Side-chain edits in a minibinder against a corrinoid adenosyltransferase

The starting design was a 64-residue minibinder that laid two helices against a largely helical surface of a corrinoid adenosyltransferase from Bacillota. All structures and binding effects described here were computed, not measured.

Target sequence: MKITTKTGDQGSTDVRNQRLEKDHPLIGTLGLIDEVMASFIYAQANYPEKLDEFKDRVQELVLMSAIVAGYKTIDAFKQELITNLETTIDAVQHLDLDWYYPFNDVYRATLNVLRTQVRKMERSIIATFKETTDYPIIRIYVNRLSDYIFALMNKV

Starting binder sequence: SNSEMVRILRSAISVLESLLEEAERRLSSLSSSSSSSSSENLREKIEWFREMIEEFEEFLEEYQ

On binder helix 1, M5 and I8 lay against target L30, S11 hydrogen-bonded to target D34, L16 and L19 met target V62 and Q59, and E22 paired with target K55. On helix 2, W48, F49, M52, F56 and F59 covered the target from Q59 to K72, flanked by salt bridges from K45 to target D56 and from E55 to target K72. Each variant was made from, and compared with, the best design so far, called the template. Edits always refer to the binder.

(1) I8F and K45L were made together. I8 had rested against target L30 and G31, and K45 had paired with target D56. With these edits, the predicted hold on the target loosened greatly, and no reliable binding arrangement emerged. Losing the salt bridge or changing the shape at position 8 could have been responsible; the variant did not separate them.

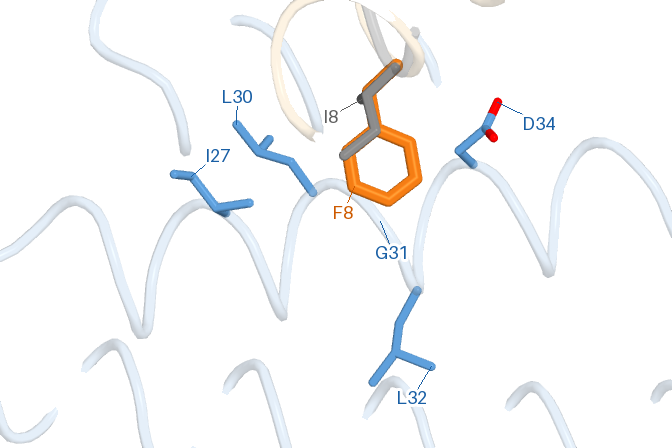
I8F near target L30, G31 and D34, with the variant laid onto the earlier pose (old side chain gray, new one orange, target residues blue). In every panel, a dashed line is a polar contact in that particular model; the text follows the consensus of the predictions, so the two can differ.

(2) Y63E replaced a tyrosine near the end of helix 2 that had no lasting contact with the target. It was predicted to be an affinity-enhancing change and entered the template. E63 hydrogen-bonded to target Y71, and the pose shifted: binder L9 reached Y71, binder L19 reached target K55, and binder S1 formed a backbone hydrogen bond with target L20, while I8 left target G31. A carboxylate is a good acceptor for a tyrosine hydroxyl, although the reseating may also have contributed.

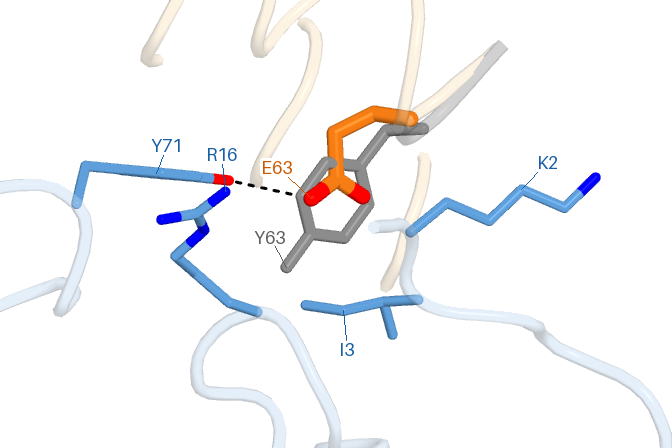
Y63E near target K2, R16 and Y71, with the old binder laid onto the new pose.

(3) W48S was combined with E62N. W48 had covered target Q59 and L63, while E62 had touched target K2 and hydrogen-bonded to the backbone of target M1. So edited, the binder was expected to bind far less strongly, and it could not be placed with confidence. Serine cannot replace the broad surface of an indole, which made W48S a plausible but unproven cause.

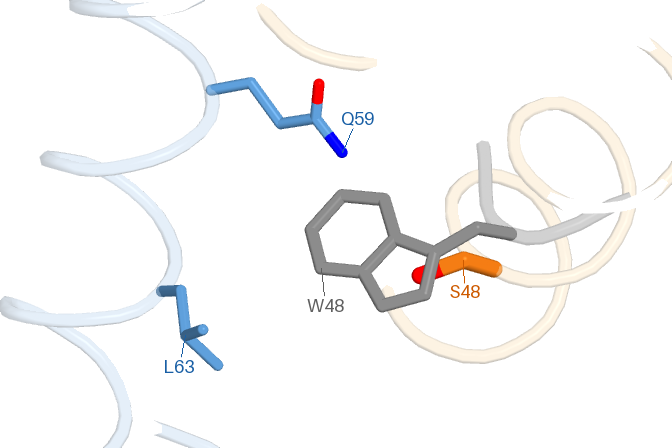
W48S with target Q59 and L63.

(4) L9A shortened a helix 1 leucine that leaned on target Y71. The notable result was a greatly weakened predicted interaction. A9 made no persistent contact, and the hydrogen bonds from binder S1 to target L20 and from binder E63 to Y71 disappeared. The leucine probably supported the wider pose by reaching the tyrosine ring, which a methyl group could not do.

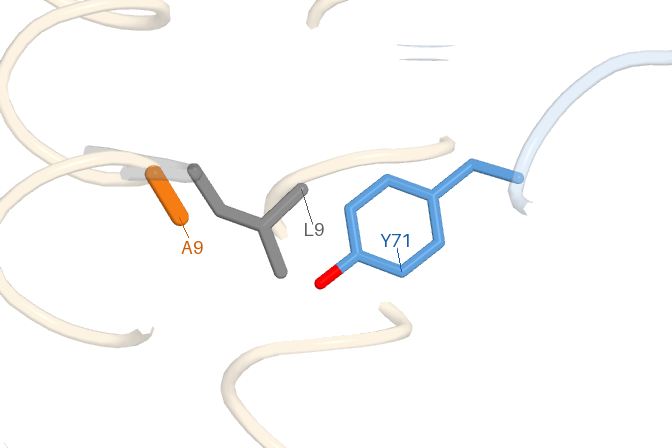
L9A with target Y71.

(5) A12Q lengthened a helix 1 residue that only grazed target V62. The modelled hold on the target was essentially unchanged, and the template kept A12. Q12 lay against target M37 and hydrogen-bonded to target S65. These gains may have been offset by the cost of desolvating and ordering a flexible polar side chain.

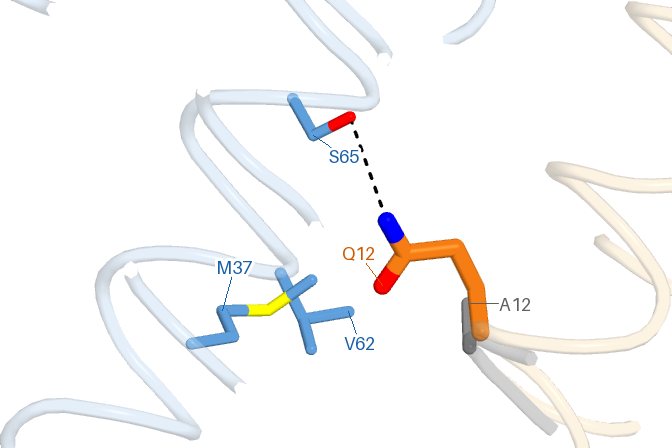
A12Q with target M37, V62 and S65.

(6) E63A removed the carboxylate that hydrogen-bonded to target Y71. In the modelled complex, this was an affinity-reducing change. A63 had no stable partner, and the backbone bond between binder S1 and target L20 was also lost. Glutamate had now outperformed both tyrosine and alanine, suggesting that it contributed something beyond the removal of a bulky ring.

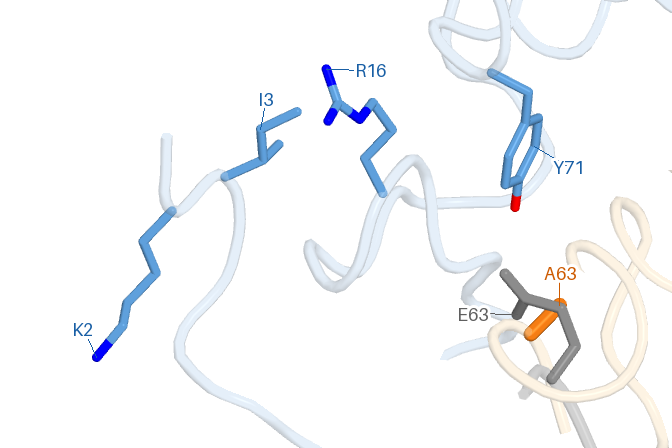
E63A near target K2, R16 and Y71.

(7) S1V and E62W altered opposite ends of the binder, where S1 had bonded through its backbone to target L20 and E62 had engaged target M1 and K2. The edited binder was predicted to bind about as strongly, and neither edit was kept. Neither new residue stayed in contact with the target, so these terminal interactions appeared dispensable.

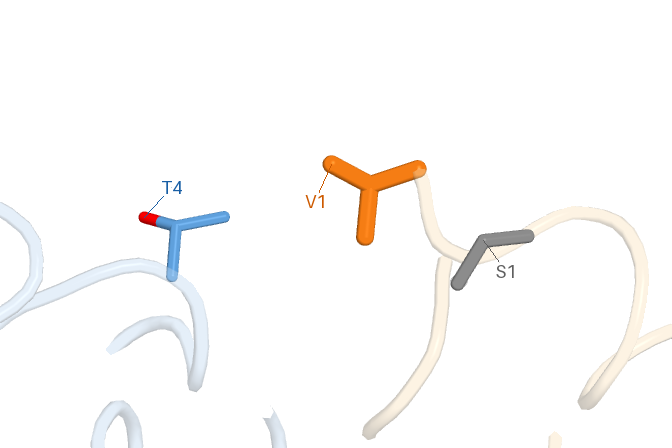
S1V near target T4, with the old binder laid onto the new pose.

(8) F59L exchanged a helix 2 ring that rested on target Y71 for a branched aliphatic group. The main finding was a weaker computed interaction. L59 still touched Y71, so no lost contact explained the decline. A flat ring may simply have fitted the tyrosine better.

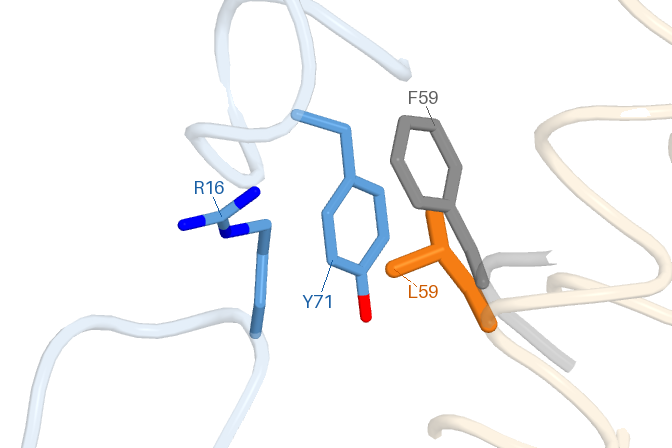
F59L near target R16 and Y71.

(9) E55N and E62F removed two acidic groups from helix 2. E55 had paired with target K72, and E62 had contacted target M1 and K2. With both edits, the predicted hold loosened sharply, leaving no trustworthy pose. Because variant 7 had tolerated an aromatic residue at position 62, suspicion fell on the loss of the E55 charge, though that edit was not tested alone.

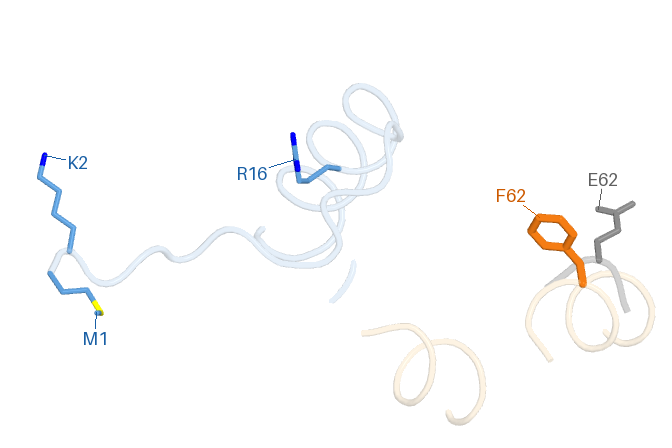
E62F near target M1, K2 and R16.

(10) F56M replaced a helix 2 ring that sat against target V62 and A66. The change was predicted to be roughly affinity-neutral and was not adopted. M56 touched V62 and target Y71, and binder A12 and M52 gained packing around V62, while binder E63 lost its hydrogen bond to Y71. A flexible hydrophobic chain apparently served here, with gains and losses balancing.

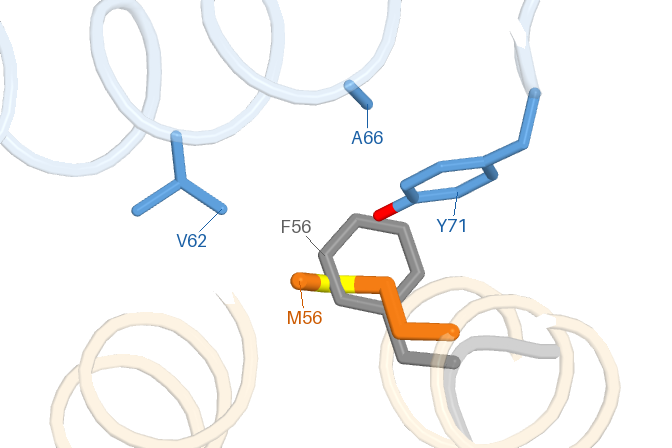
F56M with target V62, A66 and Y71.

(11) E62M was tested alone, replacing the glutamate that met target M1 and K2. This binder was expected to bind about as strongly as the template, which was retained. M62 found no steady partner, binder S1 released target L20, and binder F59 gained contact with target K72. The result suggested that E62 mattered little, pointing further toward W48S and E55N in variants 3 and 9.

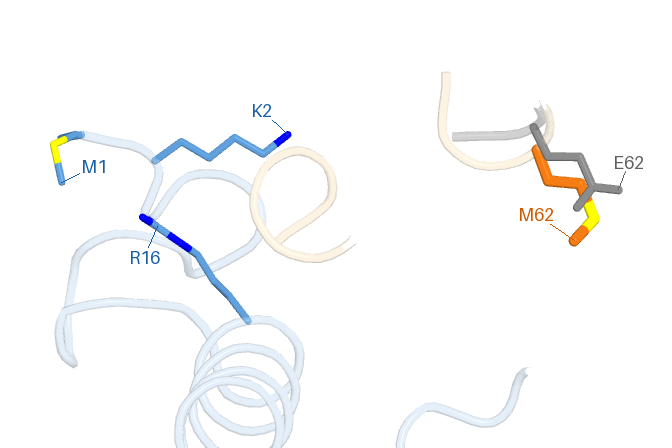
E62M near target M1, K2 and R16.

(12) E22Q and E55D altered the binder's salt bridges to target K55 and K72, respectively. Together they greatly weakened the predicted interaction. Q22 hydrogen-bonded to K55 and D55 still paired with K72, but the bonds from binder S1 to target L20 and from binder E63 to target Y71 were lost. Neutralizing one acid may have cost attraction, and shortening the other may have pulled the binder out of position; their shares were unresolved.

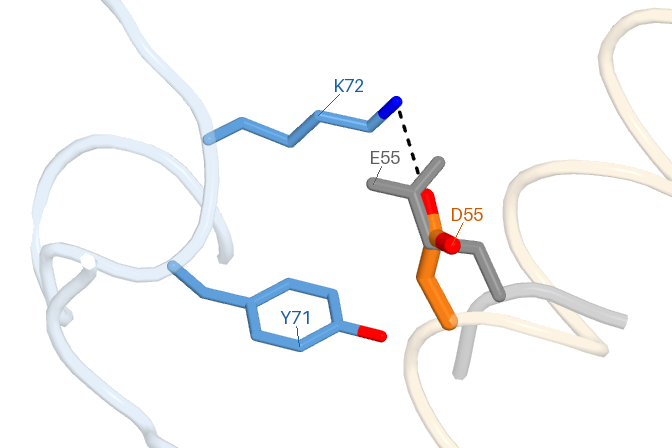
E55D with target Y71 and K72.

(13) R26N accompanied F56W. R26 had paired with target D52 while lying near the like charge of target K55, and F56 had contacted target V62 and A66. With this pair, the computed hold loosened. N26 no longer engaged the target. W56 additionally reached target S65 and Y71, with a backbone hydrogen bond to the latter, while binder E63 lost its bond to Y71. Either the missing salt bridge or crowding by the indole could have outweighed the added contact.

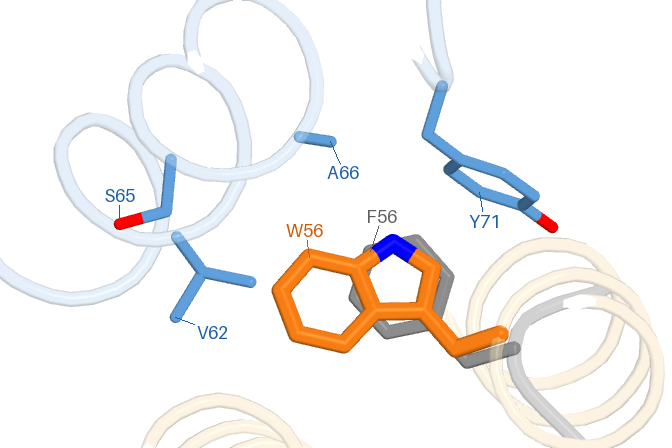
F56W with target V62, S65, A66 and Y71.

(14) I8Y placed a phenol on helix 1 where isoleucine had touched only target L30. It was predicted to be a strongly affinity-enhancing change and joined the template. Y8 kept L30, extended to target S65, A69 and Y71, and hydrogen-bonded to the S65 side chain and the backbone of target S65 and A66. Binder L19 gained target V58, while binder S1 left target L20 and binder F56 left target V62. The ring probably filled a hydrophobic recess while its hydroxyl satisfied polar groups there. Phenylalanine in variant 1 lacked that hydroxyl, but K45L and the earlier template clouded the comparison.

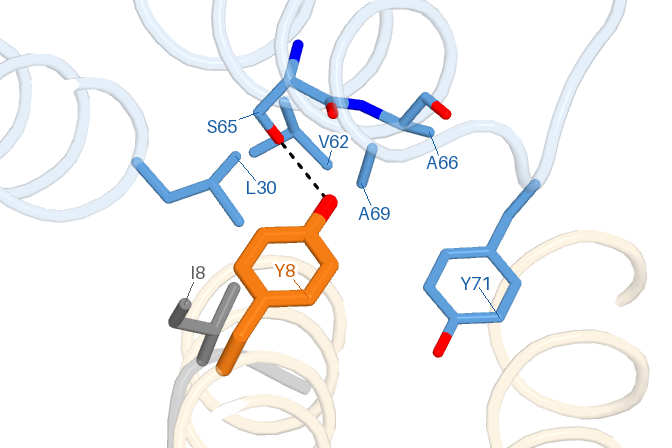
I8Y with target L30, S65, A66, A69 and Y71.

(15) F59H substituted a smaller, more polar ring for the one against target Y71. The binder was predicted to bind about as strongly, and F59 stayed in the template. H59 kept the Y71 contact, while binder F56 regained target V62 and binder L19 left target V58. Taken with F59L, this suggested that a planar ring mattered more than hydrophobicity.

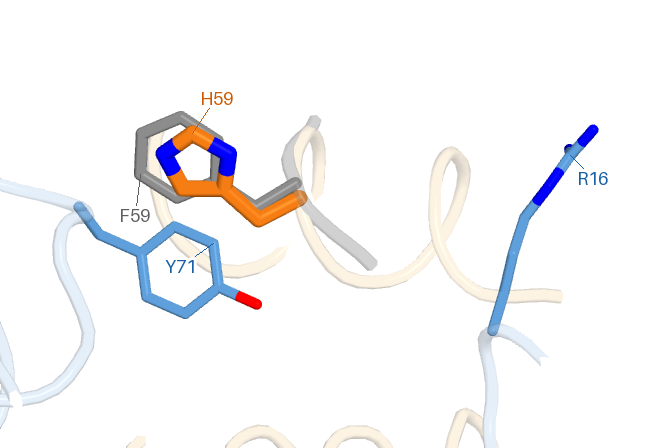
F59H near target R16 and Y71.

(16) L9V trimmed the leucine beside target Y71. The key result was a much weaker modelled interaction. V9 still touched Y71, but binder M5 lost contact with it, and binder Y8 gave up its hydrogen bonds to target S65 while gaining contact with target G31 and D34. As with alanine, a shorter side chain seemed unable to maintain the surrounding geometry; valine is also less favorable in a helix.

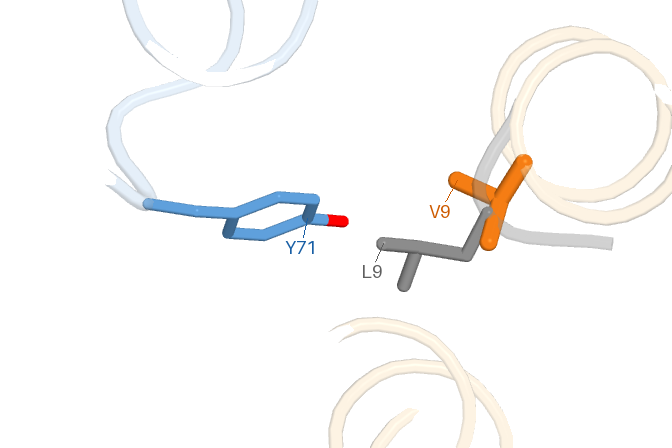
L9V with target Y71.

(17) S11R replaced the helix 1 serine that hydrogen-bonded to target D34. The predicted hold remained about the same, and the template was unchanged. R11 lay against D34 and formed a salt bridge with it. Exchanging one polar interaction for another may have yielded little net gain.

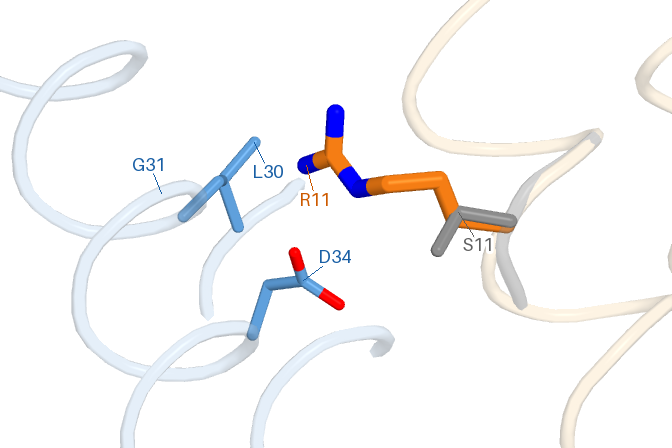
S11R near target L30, G31 and D34.

(18) S11R and A12Q were then combined. In the template, S11 bonded to target D34 and A12 had no consistent contact. The pair was computed to be affinity-enhancing, and both edits were carried forward. R11 again paired with D34, while Q12 lightly brushed target M37, V62 and S65. Binder F56 regained V62 and binder L19 left target V58. Each edit had been neutral alone, although A12Q was tested before Y8 was present. Small benefits may have added up, but the contacts offered no clear explanation.

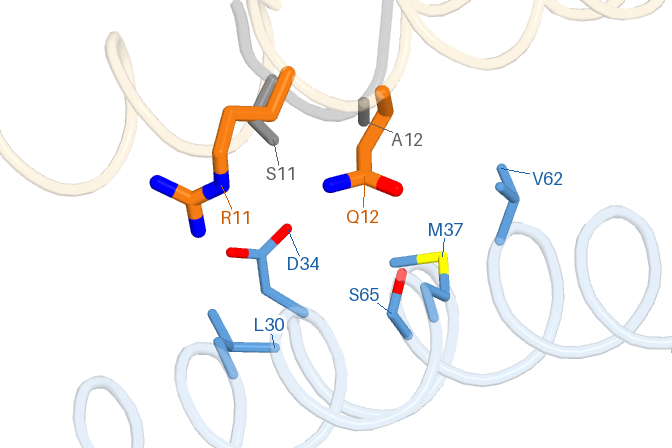
S11R and A12Q with target D34, M37, V62 and S65.

(19) M5L changed a helix 1 methionine that contacted target L20, L30 and Y71. The resulting binder was expected to bind about as strongly, and M5 was retained. L5 only skimmed target I27, L30 and Y71, while binder F59 gained target K72. The position appeared to tolerate a looser hydrophobic fit.

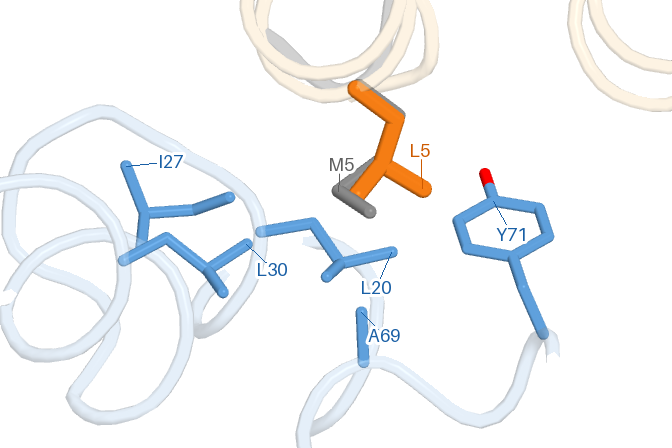
M5L with target L20, I27, L30 and Y71.

The best design overall was variant 18, carrying I8Y, S11R, A12Q and Y63E. It was predicted to bind far better than the starting design, with a confidently modelled interface.

Final binder sequence: SNSEMVRYLRRQISVLESLLEEAERRLSSLSSSSSSSSSENLREKIEWFREMIEEFEEFLEEEQ

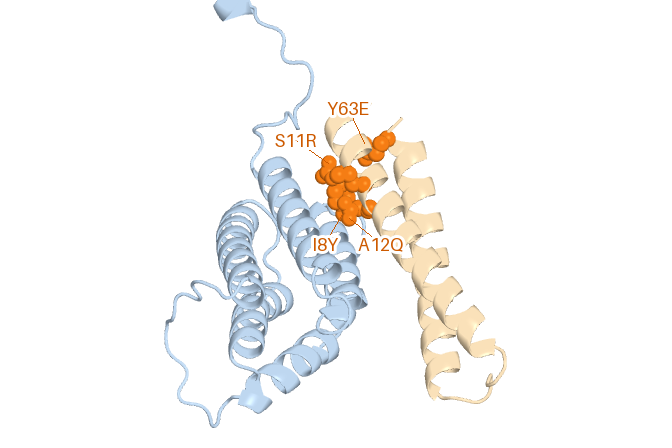
The final complex, with the target pale blue, the binder pale orange and side chains that differ from the start as orange spheres.

Overall, the predictions favored a binder built around target Y71 and the neighboring L30, S65 and A69. They favored tyrosine at binder position 8, for packing and hydrogen bonding, and around Y71 a full-length leucine at 9, a flat ring at 59 and glutamate at 63. Arginine at 11, facing target D34, helped when accompanied by glutamine at 12. Positions 5 and 56 each accepted an alternative hydrophobic residue, and positions 1 and 62 appeared permissive. The clearest things to avoid were shortening L9, replacing F59 with leucine and trimming E63 to alanine. On the less direct evidence of paired edits, the predictions also favored keeping W48 over target Q59 and L63, and preserving the salt bridges from binder E22, R26, K45 and E55 to target K55, D52, D56 and K72, respectively.